Mutating an antibody against a Microviridae nonstructural protein

The target was a nonstructural protein from Microviridae sp., or possibly one domain of it.

Target sequence: MKLNAYTIFDVASGIYMRPFFSQADGQAIRGFKDIATDADHEVGKHPEDYTLFRVGSFNDTTGKMDGDELEKLATGLEMVAQDRQPTQADLKLATEG

The site centred on target residues F9 to Y16, where two strand segments flanked a short loop of V11, A12 and S13. Around them lay the strand residues T51, F53 and K72, the loop residue L70, and a largely acidic helical patch of E42, H46, E48 and D49. The binder was an antibody Fv, a pair of heavy and light variable domains.

Starting design: VH: QVQLKESGPGLVAPSQSLSITCTVSGFSITGQNMNWVRQPPGKGLEWLGMIVTPDYIAYNSALKSRLSISKDNSKSQVFLKMNSLHTDDTARYYCARKYNGGLDYWGQGTTLTVSS VL: DIQMTQSPASLSASVGETVTITCRASGNIYKRLAWYQQKQGKSPQLLVYYADNLADGVPSRFSGSGSGTQYSLKINSLQPEDFGSYYCQHLGSPPSTFGGGTKLEIK

Modelled complex:
């Protein structure tokens, strides 16, 4: 089976976190939302600094890793905005990156 | 050995456009947070913008309408374009990498003079 | 957008003195702040990252501190090579901003 590879970019550091794997982007985005809205998690303390990327794939049958172009999937601010009831101003803020 | 080198036109007339190229050696710019900073003569540093990927670019809010940043990972080049130049745009223009919580590598900069 | 207010704008001091430069952010920046030194005619050089970590090769007489909206760079026992300009920078979510700078001159 081919798993997608993901990472989280910290704009303040300019560094990508250690990668993780999931079967689908939806799963990765849900997991990212969980940590972006968790006040005890590093991402949740400063969600405005973090962005989720898809970066490649991993085949769990062959052990082969392939890299792809980095694809931006979600920002920490978007995840926080989705987690609360938005106003029109909140929606505009969440879409401006 | 890391090197960032900016190259640009040196002298440009008002209302024209600026294009500056930052050529990078010693590391891959793929996925790297590359930044542009300028410094008018005798004045402080002004952040112009950054690029990480084609989908992750940000600009100085006051200059956003005139700025465009792009990069070519295969050529190891970062580009700054600025339209509608004013004499106030006279400055030294730097490219720099953001890594580990700061701008750790800087080019030597290239001077732009905007004059009639 | 985060605004950075740096003070003083200029400072005269003698070799051997201790000086402090401050930056105030318009909102909490959670230690996402760097300090730079710029000698005349040269590119800026990173001194401090994440408010209080020295960059490699920076002498221990430099130290950064602060949290929230208030940050400081302290230079103990000034040396001749420390004279020049100093800038703080907010590093978090763009847009990024520099402080106005501090020119440190020999007295």
């Amino acid at each position: 089976m081919k798993l997608n590879a993901y990472t989280i970019f910290d704009v303040a550091s300019g560094i990508y976190m250690r990668p993780f794997f999931s079967q689908a982007d939806g799963q990765a985005i849900r997991g990212f939302k969980d940590i972006a809205t968790d006040a005890d998690h590093e991402v949740g303390k400063h969600p405005e600094d973090y962005t989720l990327f898809r970066v490649g794939s991993f085949n769990d049958t062959t052990g082969k890793m392939d890299g792809d172009e980095l694809e931006k999937l979600a920002t920490g601010l978007e995840m926080v905005a989705q987690d609360r009831q938005p106003t029109q101003a909140d929606l505009k803020l969440a879409t401006e990156g | 050995q890391v090197q960032l080198k900016e190259s640009g036109p040196g002298l440009v007339a008002p209302s024209q456009s600026l294009s500056i190229t930052c050529t990078v050696s010693g590391f891959s710019i793929t996925g790297q947070n590359m930044n542009w900073v300028r410094q008018p003569p005798g004045k402080g540093l002004e952040w112009l913008g950054m690029i990480v990927t084609p989908d992750y670019i940000a600009y100085n809010s006051a200059l956003k309408s005139r700025l465009s940043i792009s990069k070519d990972n295969s050529k190891s080049q970062v580009f700054l374009k600025m339209n509608s130049l004013h004499t106030d745009d006279t400055a030294r223009y730097y490219c720099a990498r953001k890594y580990n919580g700061g701008l750790d590598y800087w080019g030597q900069g290239t001077t732009l003079t905007v004059s009639s | 957008d985060i605004q950075m207010t740096q003070s003083p704008a200029s400072l005269s001091a003698s070799v051997g003195e201790t000086v402090t430069i401050t930056c105030r952010a318009s909102g909490n920046i959670y230690k996402r702040l760097a300090w730079y030194q710029q000698k005349q005619g040269k590119s800026p050089q990173l001194l401090v990252y994440y408010a209080d970590n020295l960059a490699d090769g920076v002498p221990s007489r430099f130290s950064g501190s602060g949290s929230g909206t208030q940050y400081s760079l302290k230079i103990n026992s000034l040396q001749p090579e420390d004279f020049g300009s100093y800038y703080c920078q907010h590093l978090g979510s763009p847009p990024s901003t520099f402080g106005g700078g501090t020119k440190l001159e020999i007295k």

Antibody residues carry the prefix H: for heavy or L: for light and are numbered sequentially along each chain. Residues without a prefix, such as H46 and L70, belong to the target. Every structure and binding effect described here was computed rather than measured. Each round made one mutation in the running best and compared the two.

Round 1. Predicted binding after H:N100D deteriorated sharply. In CDR-H3, the asparagine had rested against I15 while its backbone hydrogen-bonded to that of S13. The variant could not be placed reliably, so its contacts were unknown. Aspartate has nearly the same shape, which suggested that a negative charge beside hydrophobic I15 was the problem.

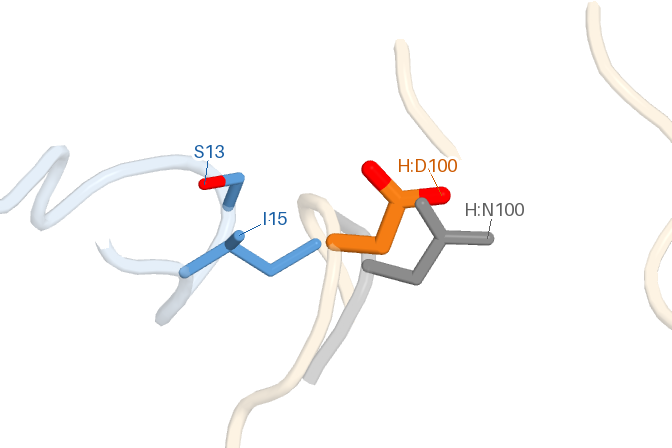
H:N100D is overlaid on the earlier pose, with the old side chain gray, the new one orange and target residues S13 and I15 blue. Each close-up shows one of several predicted models, with close polar atoms joined by dashes; the text counts only contacts that most of the models share.

Round 2. The antibody was modified through H:G31D, and its computed affinity fell steeply. This CDR-H1 glycine had made a backbone hydrogen bond to Y16, whereas the variant gave no trustworthy complex. Aspartate added both bulk and charge, and either may have been hard to accommodate so close to the target.

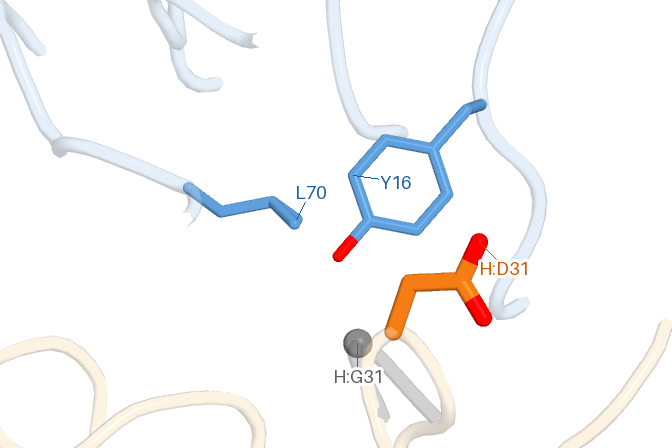
H:G31D is overlaid on the earlier pose near target residues Y16 and L70.

Round 3. Incorporating H:K98R greatly reduced modelled affinity. The CDR-H3 lysine had hydrogen-bonded to the V11 backbone and lain against A12. With arginine, the binding arrangement became uncertain. Positive charge alone was apparently insufficient, perhaps because the broad guanidinium group could not fit where the compact amine had.

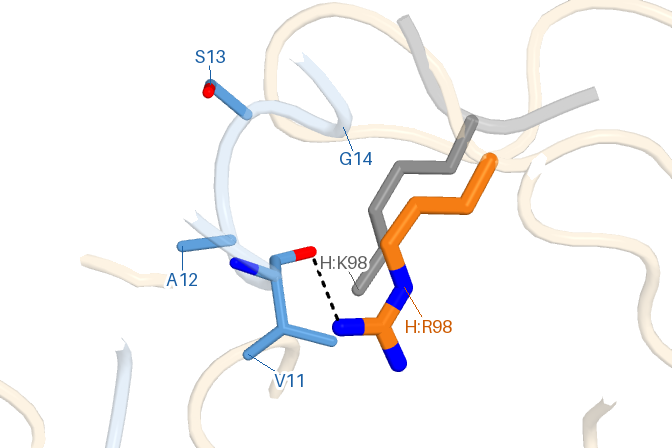
H:K98R is shown with target residues V11, A12, S13 and G14.

Round 4. Predicted binding became much weaker after L:G92F. The glycine in CDR-L3 had only grazed V11, A12 and D49, and no dependable placement emerged for the variant. Sparse contact need not mean spare room: the ring may have crowded the interface or distorted its own loop.

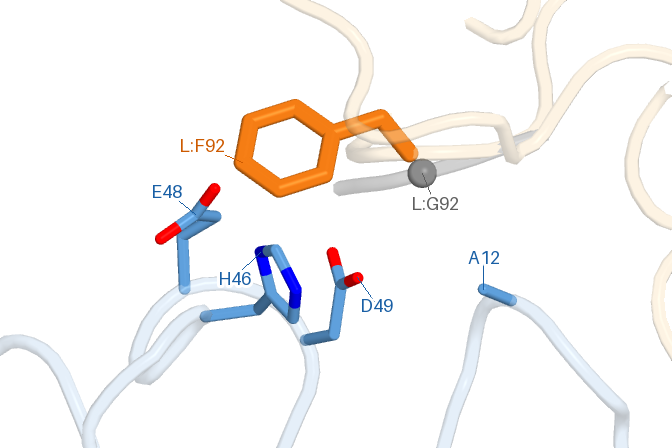
L:G92F is overlaid on the earlier pose near target residues A12, H46, E48 and D49.

Round 5. With H:G101Y, computed affinity rose greatly, and the variant became the running best. This CDR-H3 position kept its backbone-to-backbone hydrogen bond with S13, and the tyrosine added packing against A12 and S13. Elsewhere, H:K98 gained a hydrogen bond to the A12 backbone, while L:Y50 lost its bond and packing with S13. Covering two small loop residues with a broad ring plausibly outweighed that loss.

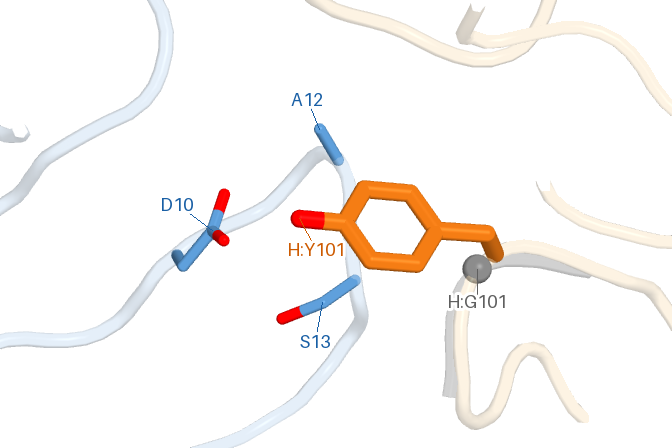
H:G101Y is shown with target residues D10, A12 and S13.

Round 6. Incorporating H:N33L boosted modelled affinity, and it was carried forward alongside H:G101Y. The CDR-H1 asparagine had scarcely reached F9 and V11, whereas leucine settled against both. H:Y56 also gained contact with T51 and H:Y101 a hydrogen bond to D10, although H:K98 lost its bond to A12. A nonpolar side chain probably suited this hydrophobic patch better than an amide of similar size.

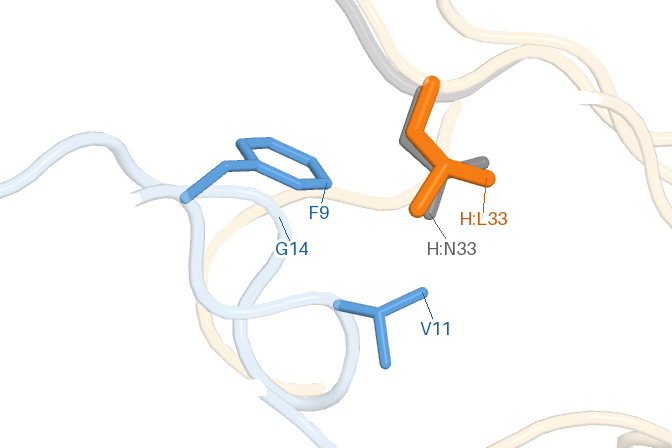
H:N33L is shown with target residues F9, V11 and G14.

Round 7. Predicted binding after H:K98I deteriorated severely. Isoleucine touched S13, giving up the lysine's bond to the V11 backbone and its contact with A12. The hydrogen bonds from H:Y101 to S13 and from L:S93 to E48 also vanished. Together with the arginine result, this suggested a need for both lysine's slender shape and its hydrogen-bonding tip.

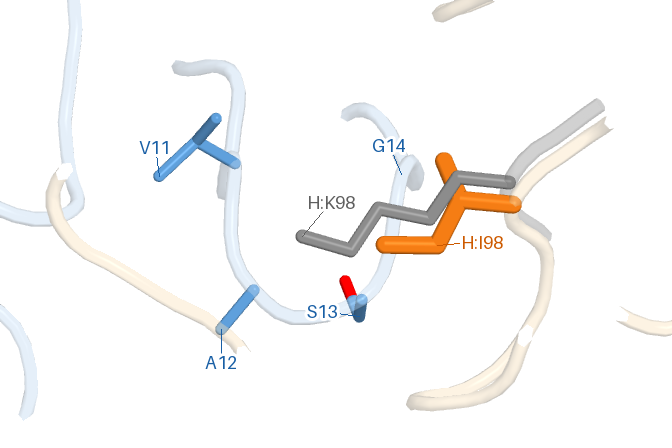
H:K98I is shown beside target residues V11 to G14.

Round 8. When the antibody was modified through L:Y30R, computed affinity held roughly steady, and the mutation was not kept. The CDR-L1 tyrosine had leaned on H46. Arginine preserved that contact and added a hydrogen bond to H46 and a salt bridge to D49, while H:K98 regained its bond to A12. However, L:R32 lost its salt bridge to D49, L:S93 its bond to D49, and H:Y101 its bond to D10. The new interactions seemed mainly to replace existing ones.

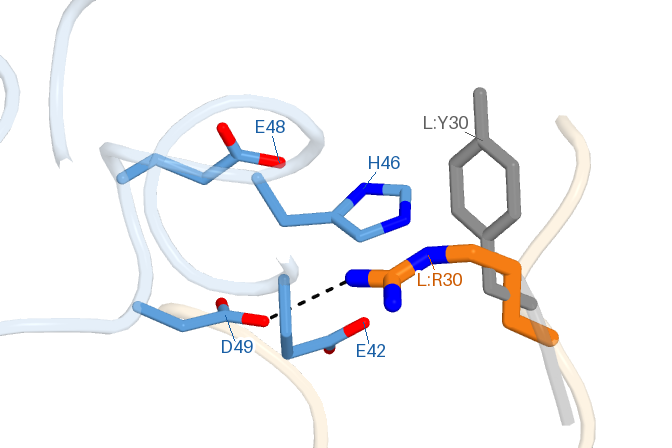
L:Y30R is shown with target residues E42, H46, E48 and D49.

Round 9. Introducing H:Y101L cut modelled affinity sharply. Leucine still contacted A12 and S13, but the hydrogen bond to D10 and the backbone bond with S13 were gone, and H:N100 no longer met I15. The branched side chain may have shifted CDR-H3 in a way that the flat ring had not.

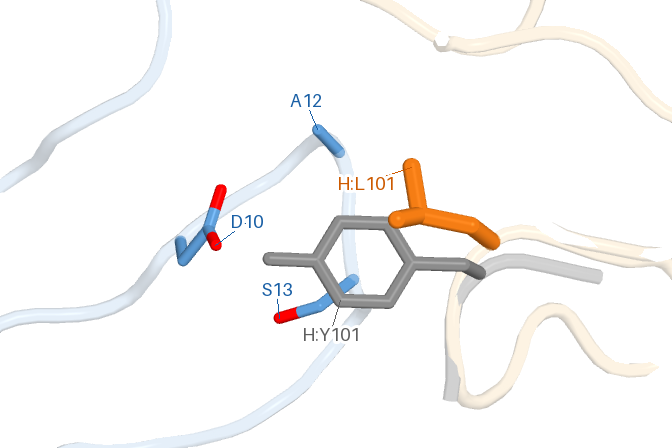
H:Y101L is shown with target residues D10, A12 and S13.

Round 10. Predicted binding was far poorer after L:R32S. In the running best, this CDR-L1 arginine lay against A12 and H46 and formed salt bridges with E42 and D49. Serine retained only a faint contact with A12. Short and neutral, it presumably could neither reach the acidic patch nor complement its charge.

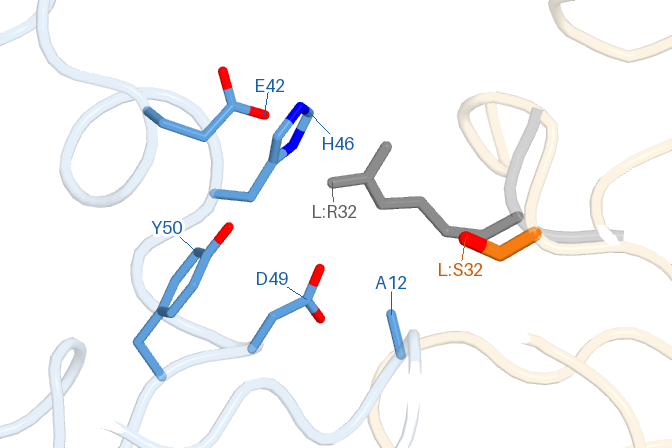
L:R32S is shown with target residues A12, E42, H46, D49 and Y50.

Round 11. H:G31D was tried again, now in the doubly mutated running best, and computed affinity again fell steeply. Glycine had still made its backbone bond to Y16, and the variant again lacked a reliable placement. The gains elsewhere evidently did not make aspartate tolerable here.

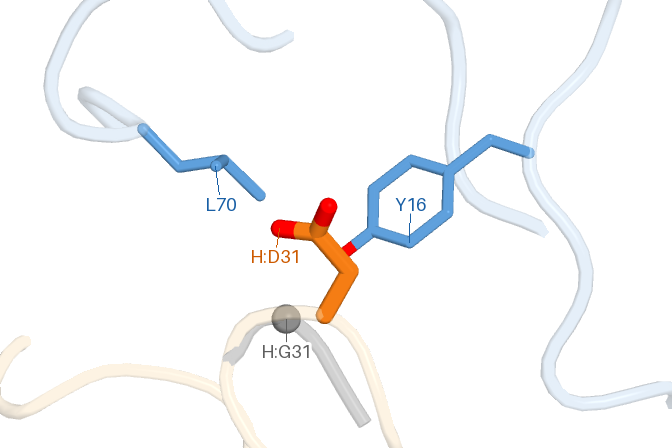
H:G31D is overlaid on the running best's pose beside target residues Y16 and L70.

Round 12. Incorporating H:G31S reduced modelled affinity, though less drastically than aspartate had. Serine kept the backbone bond to Y16 and added packing against Y16 and L70, but H:T53 lost contact with F53. Even a small side chain may have nudged the neighbouring loop, which would explain why glycine fared better than both replacements.

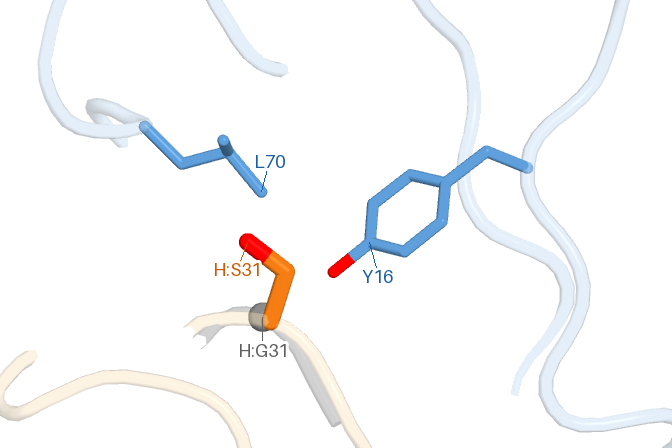
H:G31S is shown with target residues Y16 and L70.

Round 13. Predicted binding after H:V52T deteriorated greatly. The CDR-H2 valine had pressed against F9, while the variant's position was too uncertain to assign contacts. Threonine has almost the same shape but trades a methyl for a hydroxyl, so the likely cost was burying a polar group against the phenyl ring.

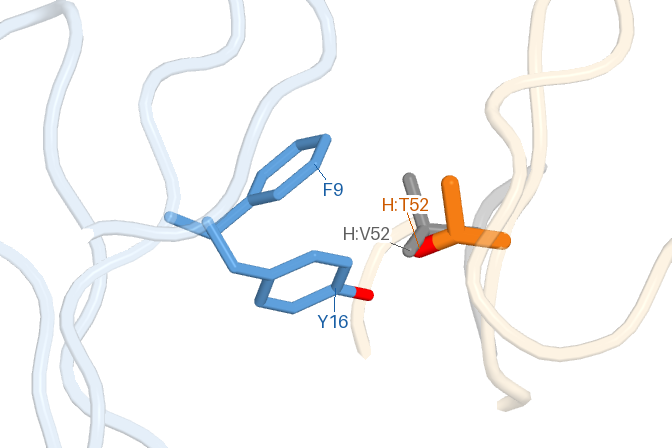
H:V52T is overlaid on the earlier pose near target residues F9 and Y16.

Round 14. With H:V52G, computed affinity also fell a long way. Glycine lost the valine's packing on F9 and made no persistent target contact. H:M50 let go of V11 and H:D55 of K72, and new contacts from H:L33 to G14 and L:S93 to D49 did not compensate. Both results at this position pointed to a need for nonpolar bulk.

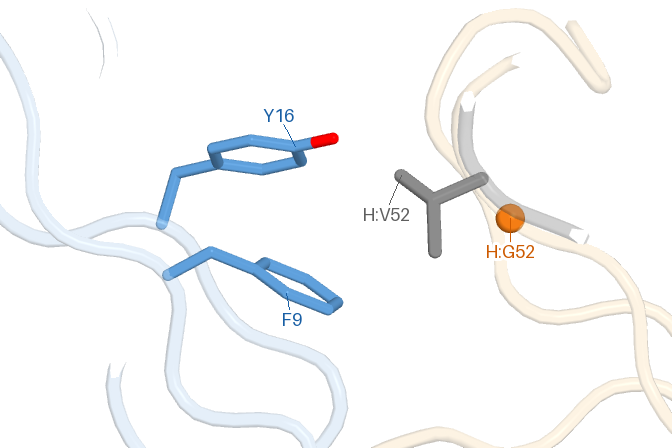
H:V52G is shown with target residues F9 and Y16.

Round 15. Introducing L:P94A strongly reduced modelled affinity. The CDR-L3 proline had rested on V11, whereas alanine had no lasting hold on the target. Neighbouring L:S93 lost its hydrogen bond and packing with E48, and H:D55 its packing with K72. Proline's ring probably supplied both a hydrophobic contact and a restraint on the loop's shape.

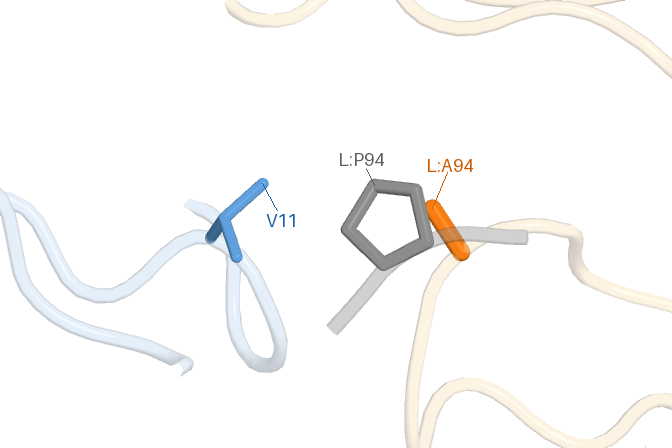
L:P94A is shown with target residue V11.

Round 16. Predicted binding weakened after H:Y101A. Alanine preserved the backbone bond with S13 but gave up the packing on A12 and S13 and the bond to D10. The setback was smaller than with leucine, suggesting that keeping the backbone bond mattered more than retaining side-chain packing without it.

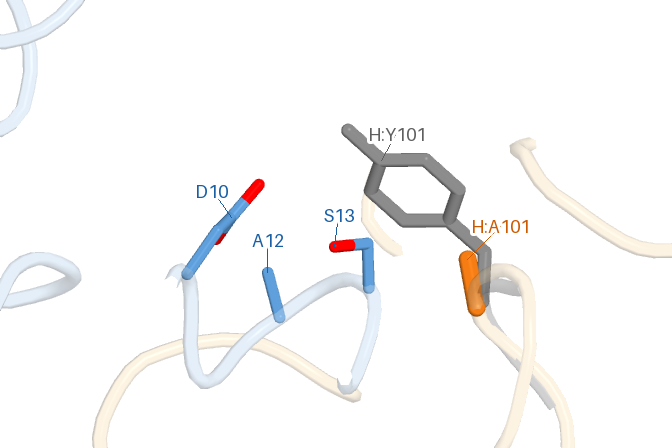
H:Y101A is shown with target residues D10, A12 and S13.

Round 17. The antibody was modified through H:Y56D, and its computed affinity dropped sharply. The CDR-H2 tyrosine had spanned F9, V11, T51 and F53. Aspartate instead formed a salt bridge with K72, and H:K98 gained a bond to the A12 backbone. A charge pair, which must compete with water, was probably poor compensation for such broad aromatic packing.

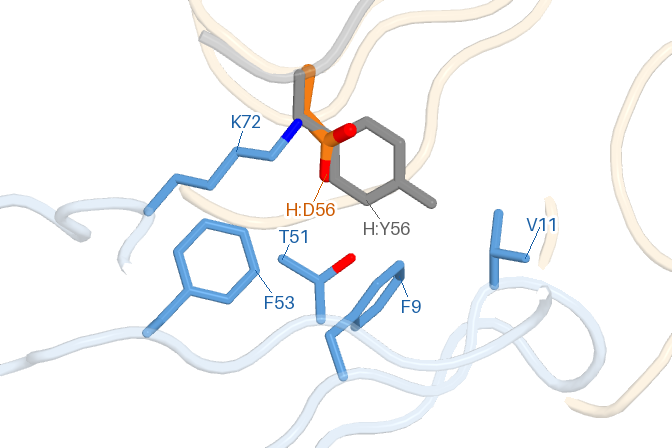
H:Y56D is shown with target residues F9, V11, T51, F53 and K72.

The overall best was the design from round 6, carrying H:G101Y and H:N33L. It was predicted to bind far better than the starting antibody, and its interface was modelled with confidence.

Final design: VH: QVQLKESGPGLVAPSQSLSITCTVSGFSITGQLMNWVRQPPGKGLEWLGMIVTPDYIAYNSALKSRLSISKDNSKSQVFLKMNSLHTDDTARYYCARKYNYGLDYWGQGTTLTVSS VL: DIQMTQSPASLSASVGETVTITCRASGNIYKRLAWYQQKQGKSPQLLVYYADNLADGVPSRFSGSGSGTQYSLKINSLQPEDFGSYYCQHLGSPPSTFGGGTKLEIK

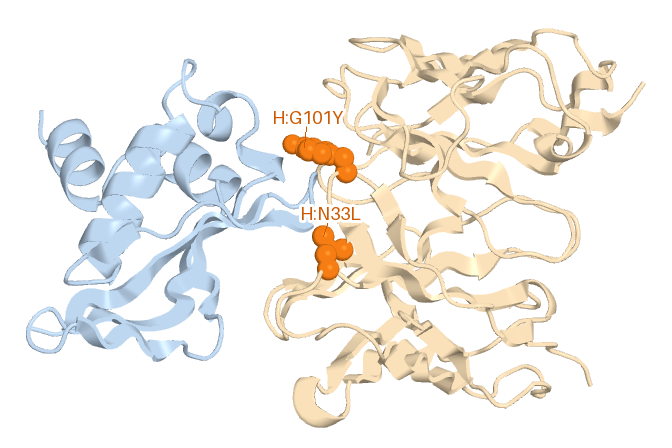
The whole final complex is shown with the target pale blue, the antibody pale orange and the mutated side chains as orange spheres.

At the target's central loop, the predictions favored close backbone hydrogen bonding with an aromatic cover. Tyrosine was the best residue tried at H:101, where it covered A12 and S13, bonded to D10 and preserved the backbone link to S13. Lysine was preferred to arginine or isoleucine at H:98, and neutral asparagine to aspartate at H:100.

Around F9 and V11, they favored nonpolar or aromatic side chains: leucine at H:33, valine at H:52, tyrosine at H:56 and proline at L:94. The acidic patch was best served by keeping a long, positive side chain at L:32, while another arginine at L:30 brought no clear gain.

The predictions argued against replacing glycine at H:31, placing a large ring at L:92, adding polarity beside F9, or introducing aspartate at any position where it was tried. Overall, they favored added packing that left the backbone bond to S13 and the surrounding hydrophobic contacts intact.